# A helical minibinder on the strands and loops of a PaaI family thioesterase

The surface covered by the binder belonged to a PaaI family thioesterase from Bacteroidota. It consisted of strands bearing small hydroxyl groups and hydrophobic side chains, flanked by a histidine- and arginine-bearing turn at one end and by a loop and a helix with basic residues at the other. Nothing was tested at the bench: all structures and effects on binding were computed predictions.

Target sequence: MRKIYNPFAGQEGYNCFGCSPHNPYGLKMSFMETEDAVLSEWIFEENYTGYKDVLHGGIQATLMDEIASWYVFVKLKTGGVTSSMQVKYLRPVQGIGQTIRLEARLKEKHHRLAIMIVKLFDQSGELCSESEITYYVFPEELARKRLAFPPAQSFYLSDEI

Starting binder, 63 residues: GPTIAQLLDRLFMYLAYKFAALGERLYEESGEDTDAEDAAVQKAQEDTLYAVSDIMDAHEASQ

Backbone model:
């Protein structure tokens, strides 16, 4: 399991709702990876409630979309846009203050389409929601020019940024 | 109003989203016999995005 660093954080104008550490209204997600997955741990703070003591379903969808984009960044080494997303809510995420765990894995890649499965677990390890997310991924050169996609090495320490 | 650079950026992103939606629709409707057609459509989409990107580069260089 290896930590993924956020090379976008130093770019002017970067204020992503999902992952920017500088967005005061954002989720401030951070990520780790294994050989076949991108992982994230995220703390359910009170600001993100839907029903009393329950994590809002829309926030769950946002977390899932964000980790899927990070799969594209670090596993597919490019950027893209979300084409579609189907979320299934299986159990409520109850308990403000708990740590939520997410995993993103590639289901299939067909030319420029990357289809990923994302799973969201509560602190007890119960699967609470999951999604199938389709990304349209750019050639890396276009992502670098148009999405400010950084060099792939910048996502990792020691070869520094 | 928006600058020319902003309008070109909006055009690029608009096309990216339309191409994403078309690509997904074709993938869902295609079988093995249509894979070459899907590849050709995606190649044309990429060429179009590159062309817009080249225009953006040229405009930026003229500023």
């Amino acid at each position: 399991m290896r930590k993924i660093y956020n090379p976008f954080a130093g770019q002017e104008g970067y204020n992503c709702f999902g992952c920017s550490p500088h967005n005061p209204y954002g989720l401030k997600m951070s990520f780790m990876e294994t050989e076949d997955a991108v992982l994230s741990e995220w703390i359910f703070e009170e600001n993100y409630t839907g029903y009393k003591d329950v994590l809002h379903g829309g926030i769950q969808a946002t977390l899932m979309d964000e980790i899927a984009s990070w799969y594209v960044f670090v596993k597919l080494k490019t950027g893209g846009v979300t084409s579609s997303m189907q979320v299934k809510y299986l159990r409520p995420v109850q308990g403000i203050g708990q740590t939520i765990r997410l995993e993103a894995r590639l289901k299939e890649k067909h030319h420029r389409l990357a289809i990923m499965i994302v799973k969201l677990f509560d602190q007890s390890g119960e699967l609470c929601s999951e999604s199938e997310i389709t990304y349209y991924v750019f050639p890396e050169e276009l992502a670098r020019k148009r999405l400010a996609f950084p060099p792939a090495q910048s996502f990792y320490l020691s070869d520094e940024i | 109003g928006p600058t020319i650079a902003q309008l070109l950026d909006r055009l690029f992103m608009y096309l990216a989203y339309k191409f994403a939606a078309l690509g997904e629709r074709l993938y869902e409707e295609s079988g093995e016999d249509t894979d070459a057609e899907d590849a050709a459509v995606q190649k044309a989409q990429e060429d179009t995005l590159y062309a817009v990107s080249d225009i953006m580069d040229a405009h930026e260089a003229s500023q």

The binder laid two helices across this surface. Along the first, Phe12 met the target's Phe138 and Arg146, Glu24 reached the strand hydroxyls, and Tyr27 lay beside the turn. The second ran from the target's His111, past Pro139, to Lys145 and Arg146. Each candidate was made from the incumbent, the best design up to that point, and its mutations were carried forward only if it took the incumbent's place.

## The flanks around Phe138 and His111

Candidate 1 changed Leu49 to Tyr and Tyr50 to His, and predicted affinity fell sharply. On the binder's second helix, Tyr49 kept the leucine's contacts with the target's Tyr136 and Phe138, adding a hydrogen bond to Tyr136 and a contact with Leu142. His50 still met Leu142 but lost Pro139. Contacts with the target's Leu147, Ser83 and Arg112 disappeared elsewhere, suggesting that the pair disturbed the seating of both helices.

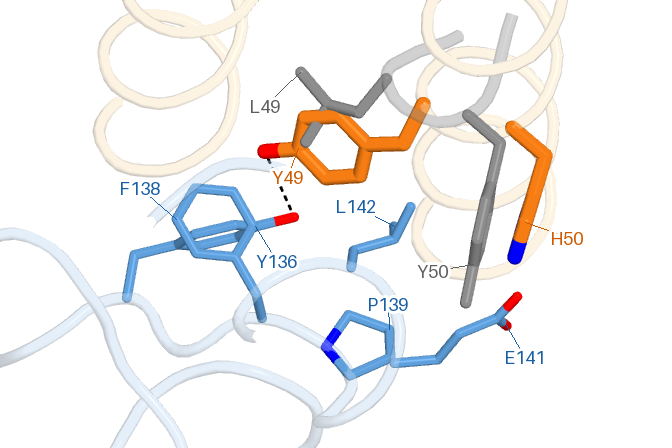
Leu49 to Tyr and Tyr50 to His are shown near Tyr136, Phe138, Pro139 and Leu142, with old side chains gray, new ones orange and target residues blue. Here and below, any dashes link polar atoms that lie close in one sampled model; the text counts only contacts that most of the models share.

Phe12 to Glu, Tyr17 to Phe and Asp57 to Glu made candidate 2 a far poorer predicted binder. Phe17 preserved the contact with the target's Val81, but Glu12 gave up the aromatic contact with Phe138. Glu57 paired with Lys145 alone, where aspartate had also held Arg146, and the binder's Ser53 lost its hydrogen bond to that arginine. Any of these losses could have contributed.

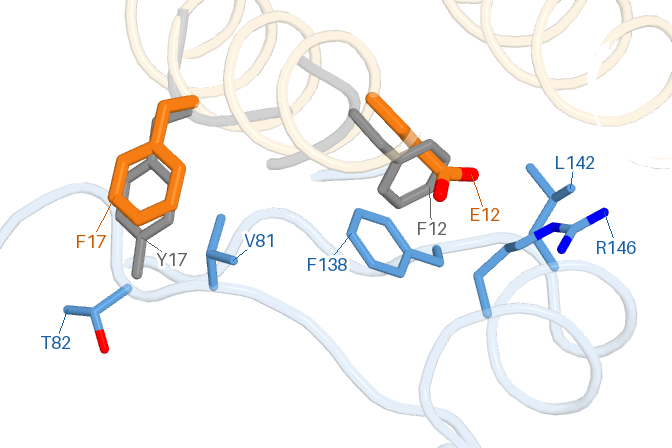
Phe12 to Glu and Tyr17 to Phe appear with the target's Val81, Phe138 and Arg146.

Candidate 3 carried Gln42 to His and Gln45 to Ile, and predicted affinity was essentially unchanged. His42 stayed against the target's His111 without the glutamine's hydrogen bond to the Arg112 backbone, while position 45 only grazed Tyr136 in either form. The binder's Leu49 also slipped off Phe138. The starting design remained the incumbent.

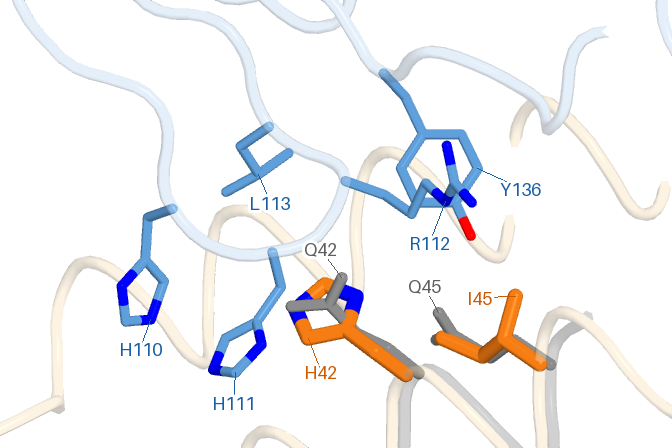
Gln42 to His and Gln45 to Ile are drawn beside the target's His111, Arg112 and Tyr136.

With Gly23 to Asn, Leu49 to Ile and Met56 to Gln, candidate 4 came out about level in the prediction and was not adopted. Asn23 reached the target's Leu113, Ile49 traded Tyr136 and Phe138 for Leu142, and Gln56 remained against Arg146. Contacts with Leu147 and Pro139 were lost elsewhere, so gains and losses may have cancelled.

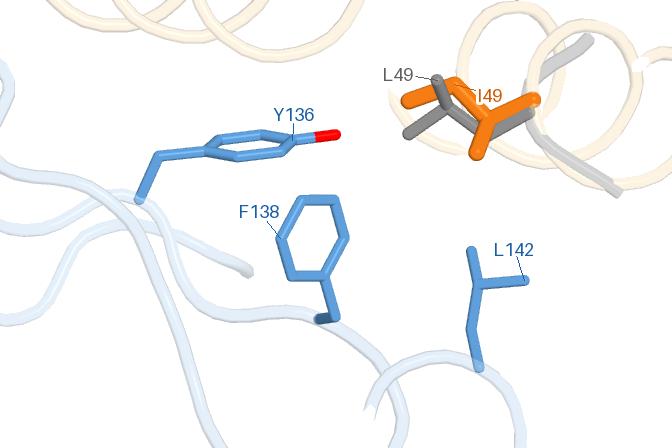
Leu49 to Ile is shown among the target's Tyr136, Phe138 and Leu142.

## The strand surface and its borders

Candidate 5 combined Glu24 to Ala with Met56 to Leu, and the modelled interaction got weaker. The glutamate had hydrogen-bonded to the target's Ser83, Ser84 and Thr134, residues well suited to a carboxylate, and alanine could offer nothing in its place. Since Leu56 kept the contact with Arg146, the missing polar network was the likelier cause.

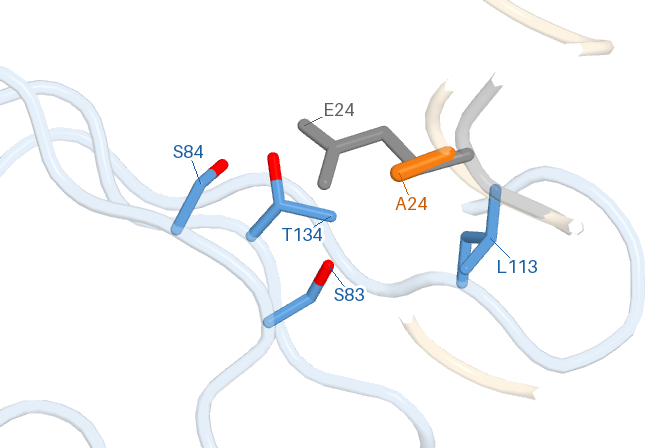
Glu24 to Ala is shown opposite the target's Ser83, Ser84 and Thr134.

Candidate 6, bearing Phe19 to Ile, Gln42 to Arg and Glu46 to Asp, underperformed in silico. Ile19 settled against the target's Tyr136, and Asp46 gained a salt bridge to Arg112. Arg42, however, replaced a hydrogen bond to the Arg112 backbone with a positive charge near that arginine's own. Repulsion plausibly outweighed the gains.

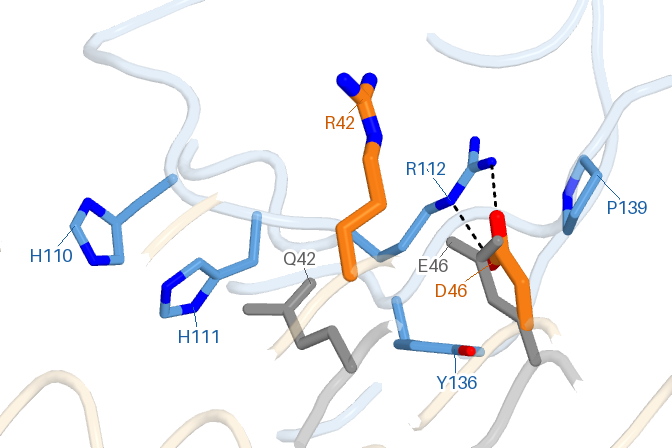
Gln42 to Arg and Glu46 to Asp appear near the target's His111, Arg112 and Pro139.

Ala20 to Tyr and Glu46 to Lys left candidate 7 far behind in the prediction, and the binder could not be placed reliably. Ala20 had sat against the target's Tyr136 with its backbone bonded to Ser83, probably leaving little room for a ring. Lys46 would also have brought positive charge near Arg112, though both explanations rested on the incumbent's geometry alone.

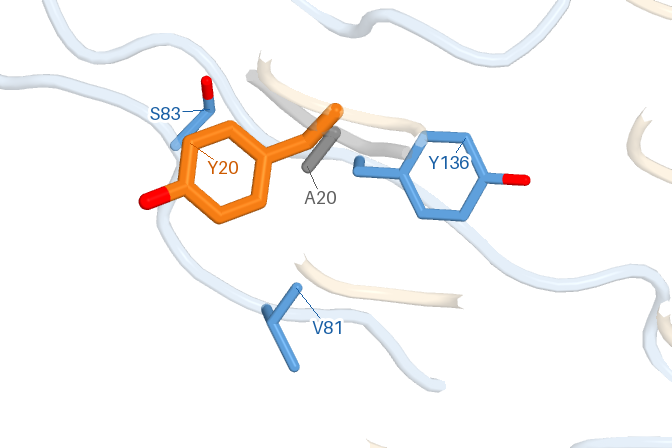
Ala20 to Tyr is drawn with the target's Val81, Ser83 and Tyr136.

In candidate 8, Tyr17 to Ile accompanied Glu24 to Met, and predicted affinity fell. Ile17 did not maintain the tyrosine's contact with the target's Val81. Met24 was long enough to rest on Thr134 but made none of the glutamate's hydrogen bonds, suggesting that filling this space was no substitute for matching its polarity.

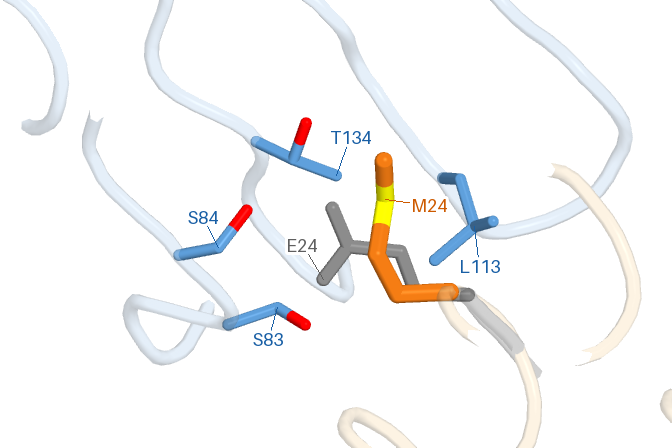
Glu24 to Met is shown with the target's Ser83, Ser84, Leu113 and Thr134.

Candidate 9 introduced Phe12 to Asp, Glu24 to Lys and Tyr50 to Trp, and was a much poorer predicted binder. No dependable arrangement of the complex emerged. The mutations removed an aromatic partner of the target's Phe138, reversed the charge facing the serines and enlarged the ring beside Pro139, and their effects could not be separated.

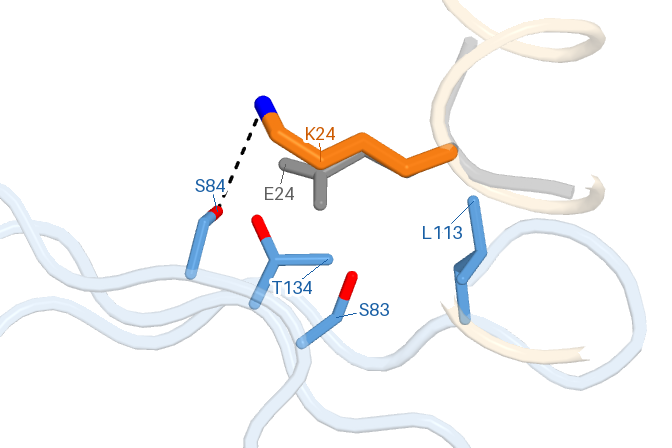
Glu24 to Lys appears alongside the target's Ser83, Ser84 and Thr134.

With Glu24 to Asp and Asp57 to Pro in candidate 10, the modelled interaction became much weaker. The shorter carboxylate still bonded to the target's Ser83 and Ser84, though no longer to Thr134. Pro57 abandoned the salt bridges to Lys145 and Arg146 and, lacking a backbone amide hydrogen, may have distorted the second helix. A new pairing of the binder's Asp9 with Arg146 evidently did not compensate.

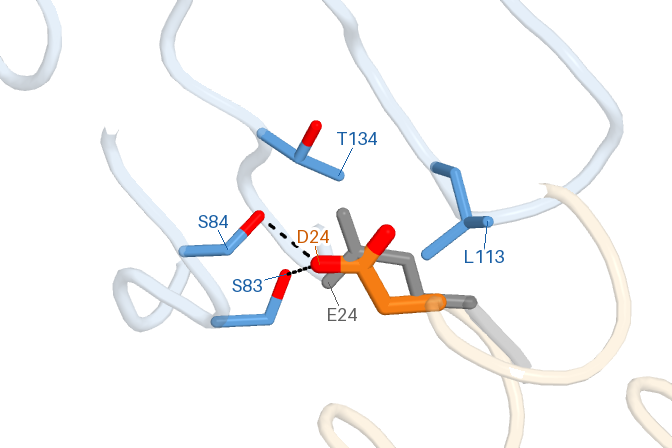
Glu24 to Asp is drawn facing the target's Ser83, Ser84 and Thr134.

## From Glu108 across to the target's helix

Candidate 11 changed Asp9 to Asn and Tyr27 to Lys, and predicted affinity rose. Position 9 had no lasting contact with the target in either form. Tyr27 had hydrogen-bonded to the target's Glu108, whereas lysine formed a salt bridge with it and still lay along His110 and Ile115. That charge pairing was the likelier source of the gain, which came despite lost backbone hydrogen bonds involving Ser83 and Arg112. Both mutations passed into the new incumbent.

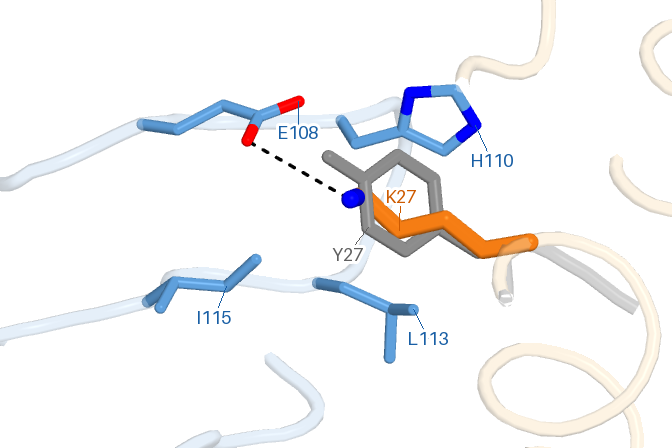
Tyr27 to Lys is shown with the target's Glu108, His110, Leu113 and Ile115.

Candidate 12, with Glu24 to Asp, Lys27 to Glu and Tyr50 to Phe, underperformed by a wide margin in silico. Glu27 replaced the salt bridge to the target's Glu108 with a presumably repulsive like charge. Asp24 held on to the serines but no longer rested on Leu113 or Thr134. Phe50 retained Pro139 and Leu142, so the contacts pointed mainly to the first helix.

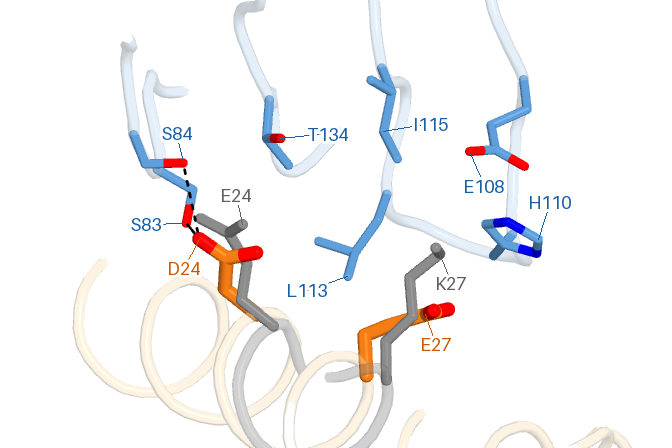
Glu24 to Asp and Lys27 to Glu appear with the target's Ser83, Ser84, Glu108 and His110.

Tyr50 to Gln and Asp57 to Ala put candidate 13 behind in the prediction. Gln50 merely brushed the target's Glu141 and Leu142, where the ring had covered Pro139 and Leu142, and Ala57 could not pair with Lys145 or Arg146. Both mutations probably loosened the hold on this end of the site.

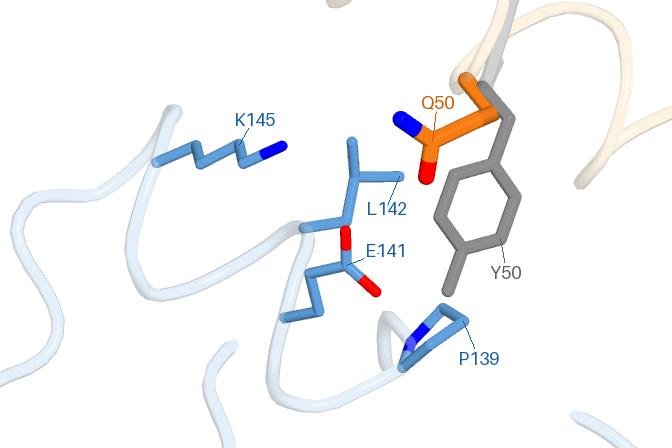
Tyr50 to Gln is drawn near the target's Pro139, Glu141 and Leu142.

Candidate 14 brought together Glu24 to Trp, Tyr50 to Phe and Glu60 to Leu, and predicted affinity dropped steeply. Of the glutamate's partners on the target, Trp24 retained only Ser84, and Leu60 forfeited a salt bridge to Arg146. Phe50 again preserved the tyrosine's contacts. The binder's Phe12 and Leu49 came away from Phe138 and Tyr136, respectively, perhaps because the bulky indole shifted the helices.

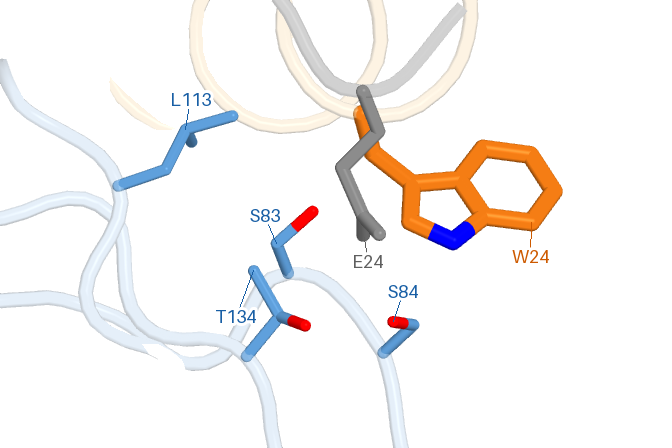
Glu24 to Trp is shown beside the target's Ser83, Ser84, Leu113 and Thr134.

## The His111 turn and the neighbouring strands

In candidate 15, Asp33 to Thr was paired with Asp35 to Glu, and the modelled interaction got stronger. Position 33 lay in the binder's connecting loop and position 35 early in its second helix. Neither engaged the target consistently before or after, so the contacts did not explain the gain. The candidate became the incumbent with both mutations.

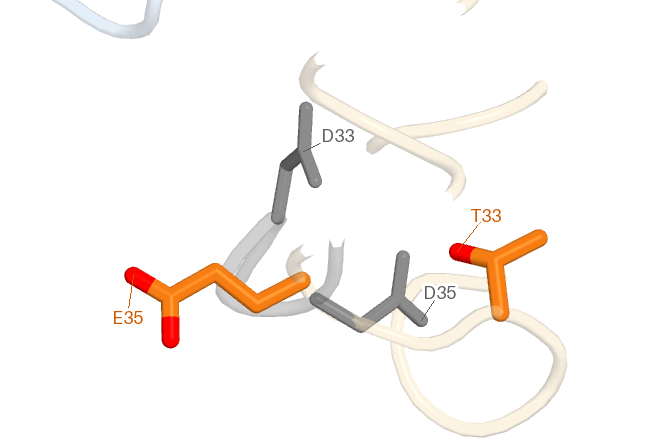
Asp33 to Thr and Asp35 to Glu are shown with the old binder laid onto the new pose and no target residue near enough to draw.

Candidate 16 carried Asp38 to Asn, Gln42 to Phe and Glu46 to Asp, and came out ahead in the prediction. The incumbent's Gln42 had contacted only the target's His111, whereas the phenyl ring spread across His110, His111, Arg112 and Leu113. Asp46 maintained a salt bridge to Arg112 that Glu46 had by then formed, and position 38 stayed at the margin. Elsewhere, the binder's Glu35 and Gln45 gained hydrogen bonds to His111 and Tyr136, respectively. Broader coverage of the turn was a plausible explanation, although no mutation was tested alone. All three entered the new incumbent.

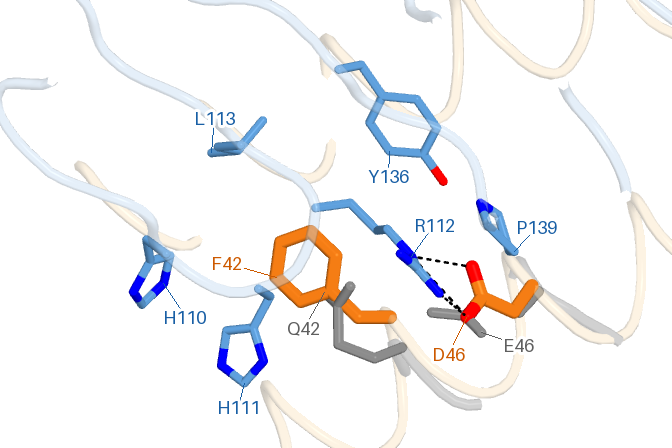
Gln42 to Phe and Glu46 to Asp appear against the target's His110, His111, Arg112 and Leu113.

Tyr17 to Glu and Lys27 to Ser made candidate 17 a poorer predicted binder. Glu17 lost touch with the target's hydrophobic Val81. Ser27, short and uncharged, gave up both the Glu108 salt bridge and most of the lysine's packing, and the binder's Phe42 withdrew from His110. The first helix thus appeared to lose support on both sides of Glu24.

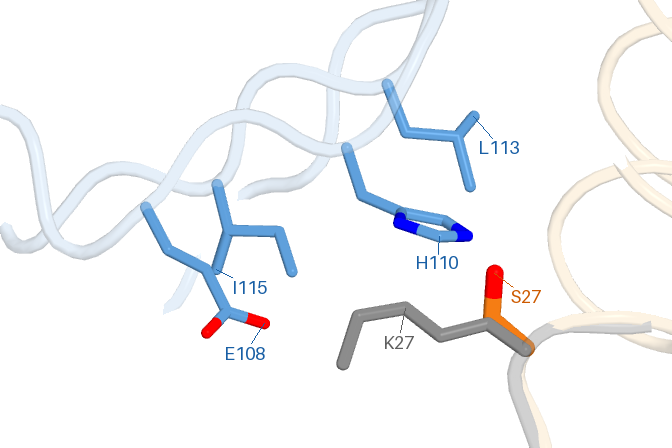
Lys27 to Ser is drawn with the target's Glu108, His110, Leu113 and Ile115.

Candidate 18 combined Gly31 to Thr, Asp46 to Glu and Tyr50 to Asp, and underperformed in silico. Thr31, in the binder's loop, made no persistent contact, and Glu46 kept the salt bridge to the target's Arg112. The clearest loss was at Asp50, whose small, charged side chain seemed a poor replacement for a ring lying on Pro139 and Leu142.

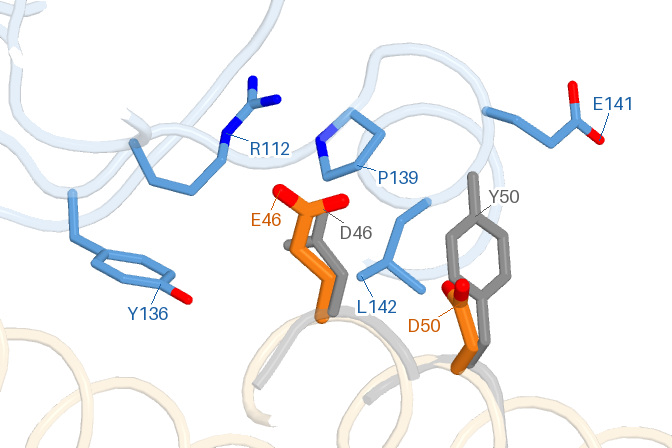
Asp46 to Glu and Tyr50 to Asp are shown near the target's Arg112, Pro139 and Leu142.

With Glu24 to His, Ala39 to Tyr and Asp46 to Trp in candidate 19, predicted affinity fell greatly. The binder's position was too uncertain for contacts to be read. The carboxylates serving the target's serines and Arg112 were gone, and the added rings may have crowded the interface, including the edge near His111.

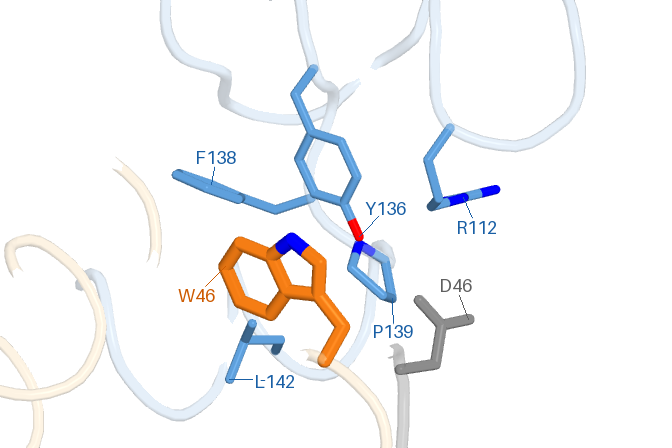
Asp46 to Trp appears with the target's Arg112, Tyr136, Phe138 and Pro139.

## The interface as a whole

Candidate 16 was the best design overall and a far better predicted binder than the start. It carried Asp9 to Asn, Tyr27 to Lys, Asp33 to Thr, Asp35 to Glu, Asp38 to Asn, Gln42 to Phe and Glu46 to Asp, and its interface was modelled with confidence.

Final binder sequence: GPTIAQLLNRLFMYLAYKFAALGERLKEESGETTEAENAAVFKAQDDTLYAVSDIMDAHEASQ

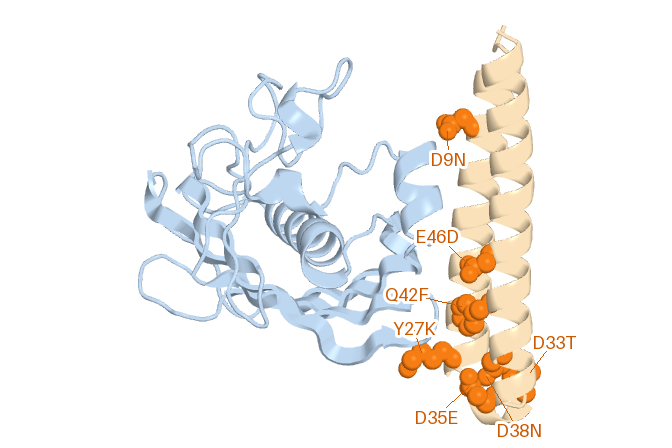
The whole final complex is shown with the target pale blue, the binder pale orange and the side chains that differ from the start as orange spheres.

Because mutations always came in groups, the preferences at single positions remained inferences. On the binder's first helix, the predictions favored glutamate at 24 for the target's Ser83 and Ser84, and every candidate that replaced it fell behind, even with aspartate. They also favored a long, positive side chain at 27 for Glu108, a small residue at 20, phenylalanine at 12 against Phe138 and tyrosine at 17 against Val81.

On the second helix, the predictions favored phenylalanine at 42 across the target's turn, a carboxylate at 46 for Arg112, tyrosine at 50 over Pro139 and Leu142, and acidic residues at 57 and 60 for the basic patch of Lys145 and Arg146. They disfavored like charges beside Glu108 or Arg112, bulky rings at 20, 24 or 46, small or charged replacements for the aromatic residues at 12, 17 and 50, and proline within the helix.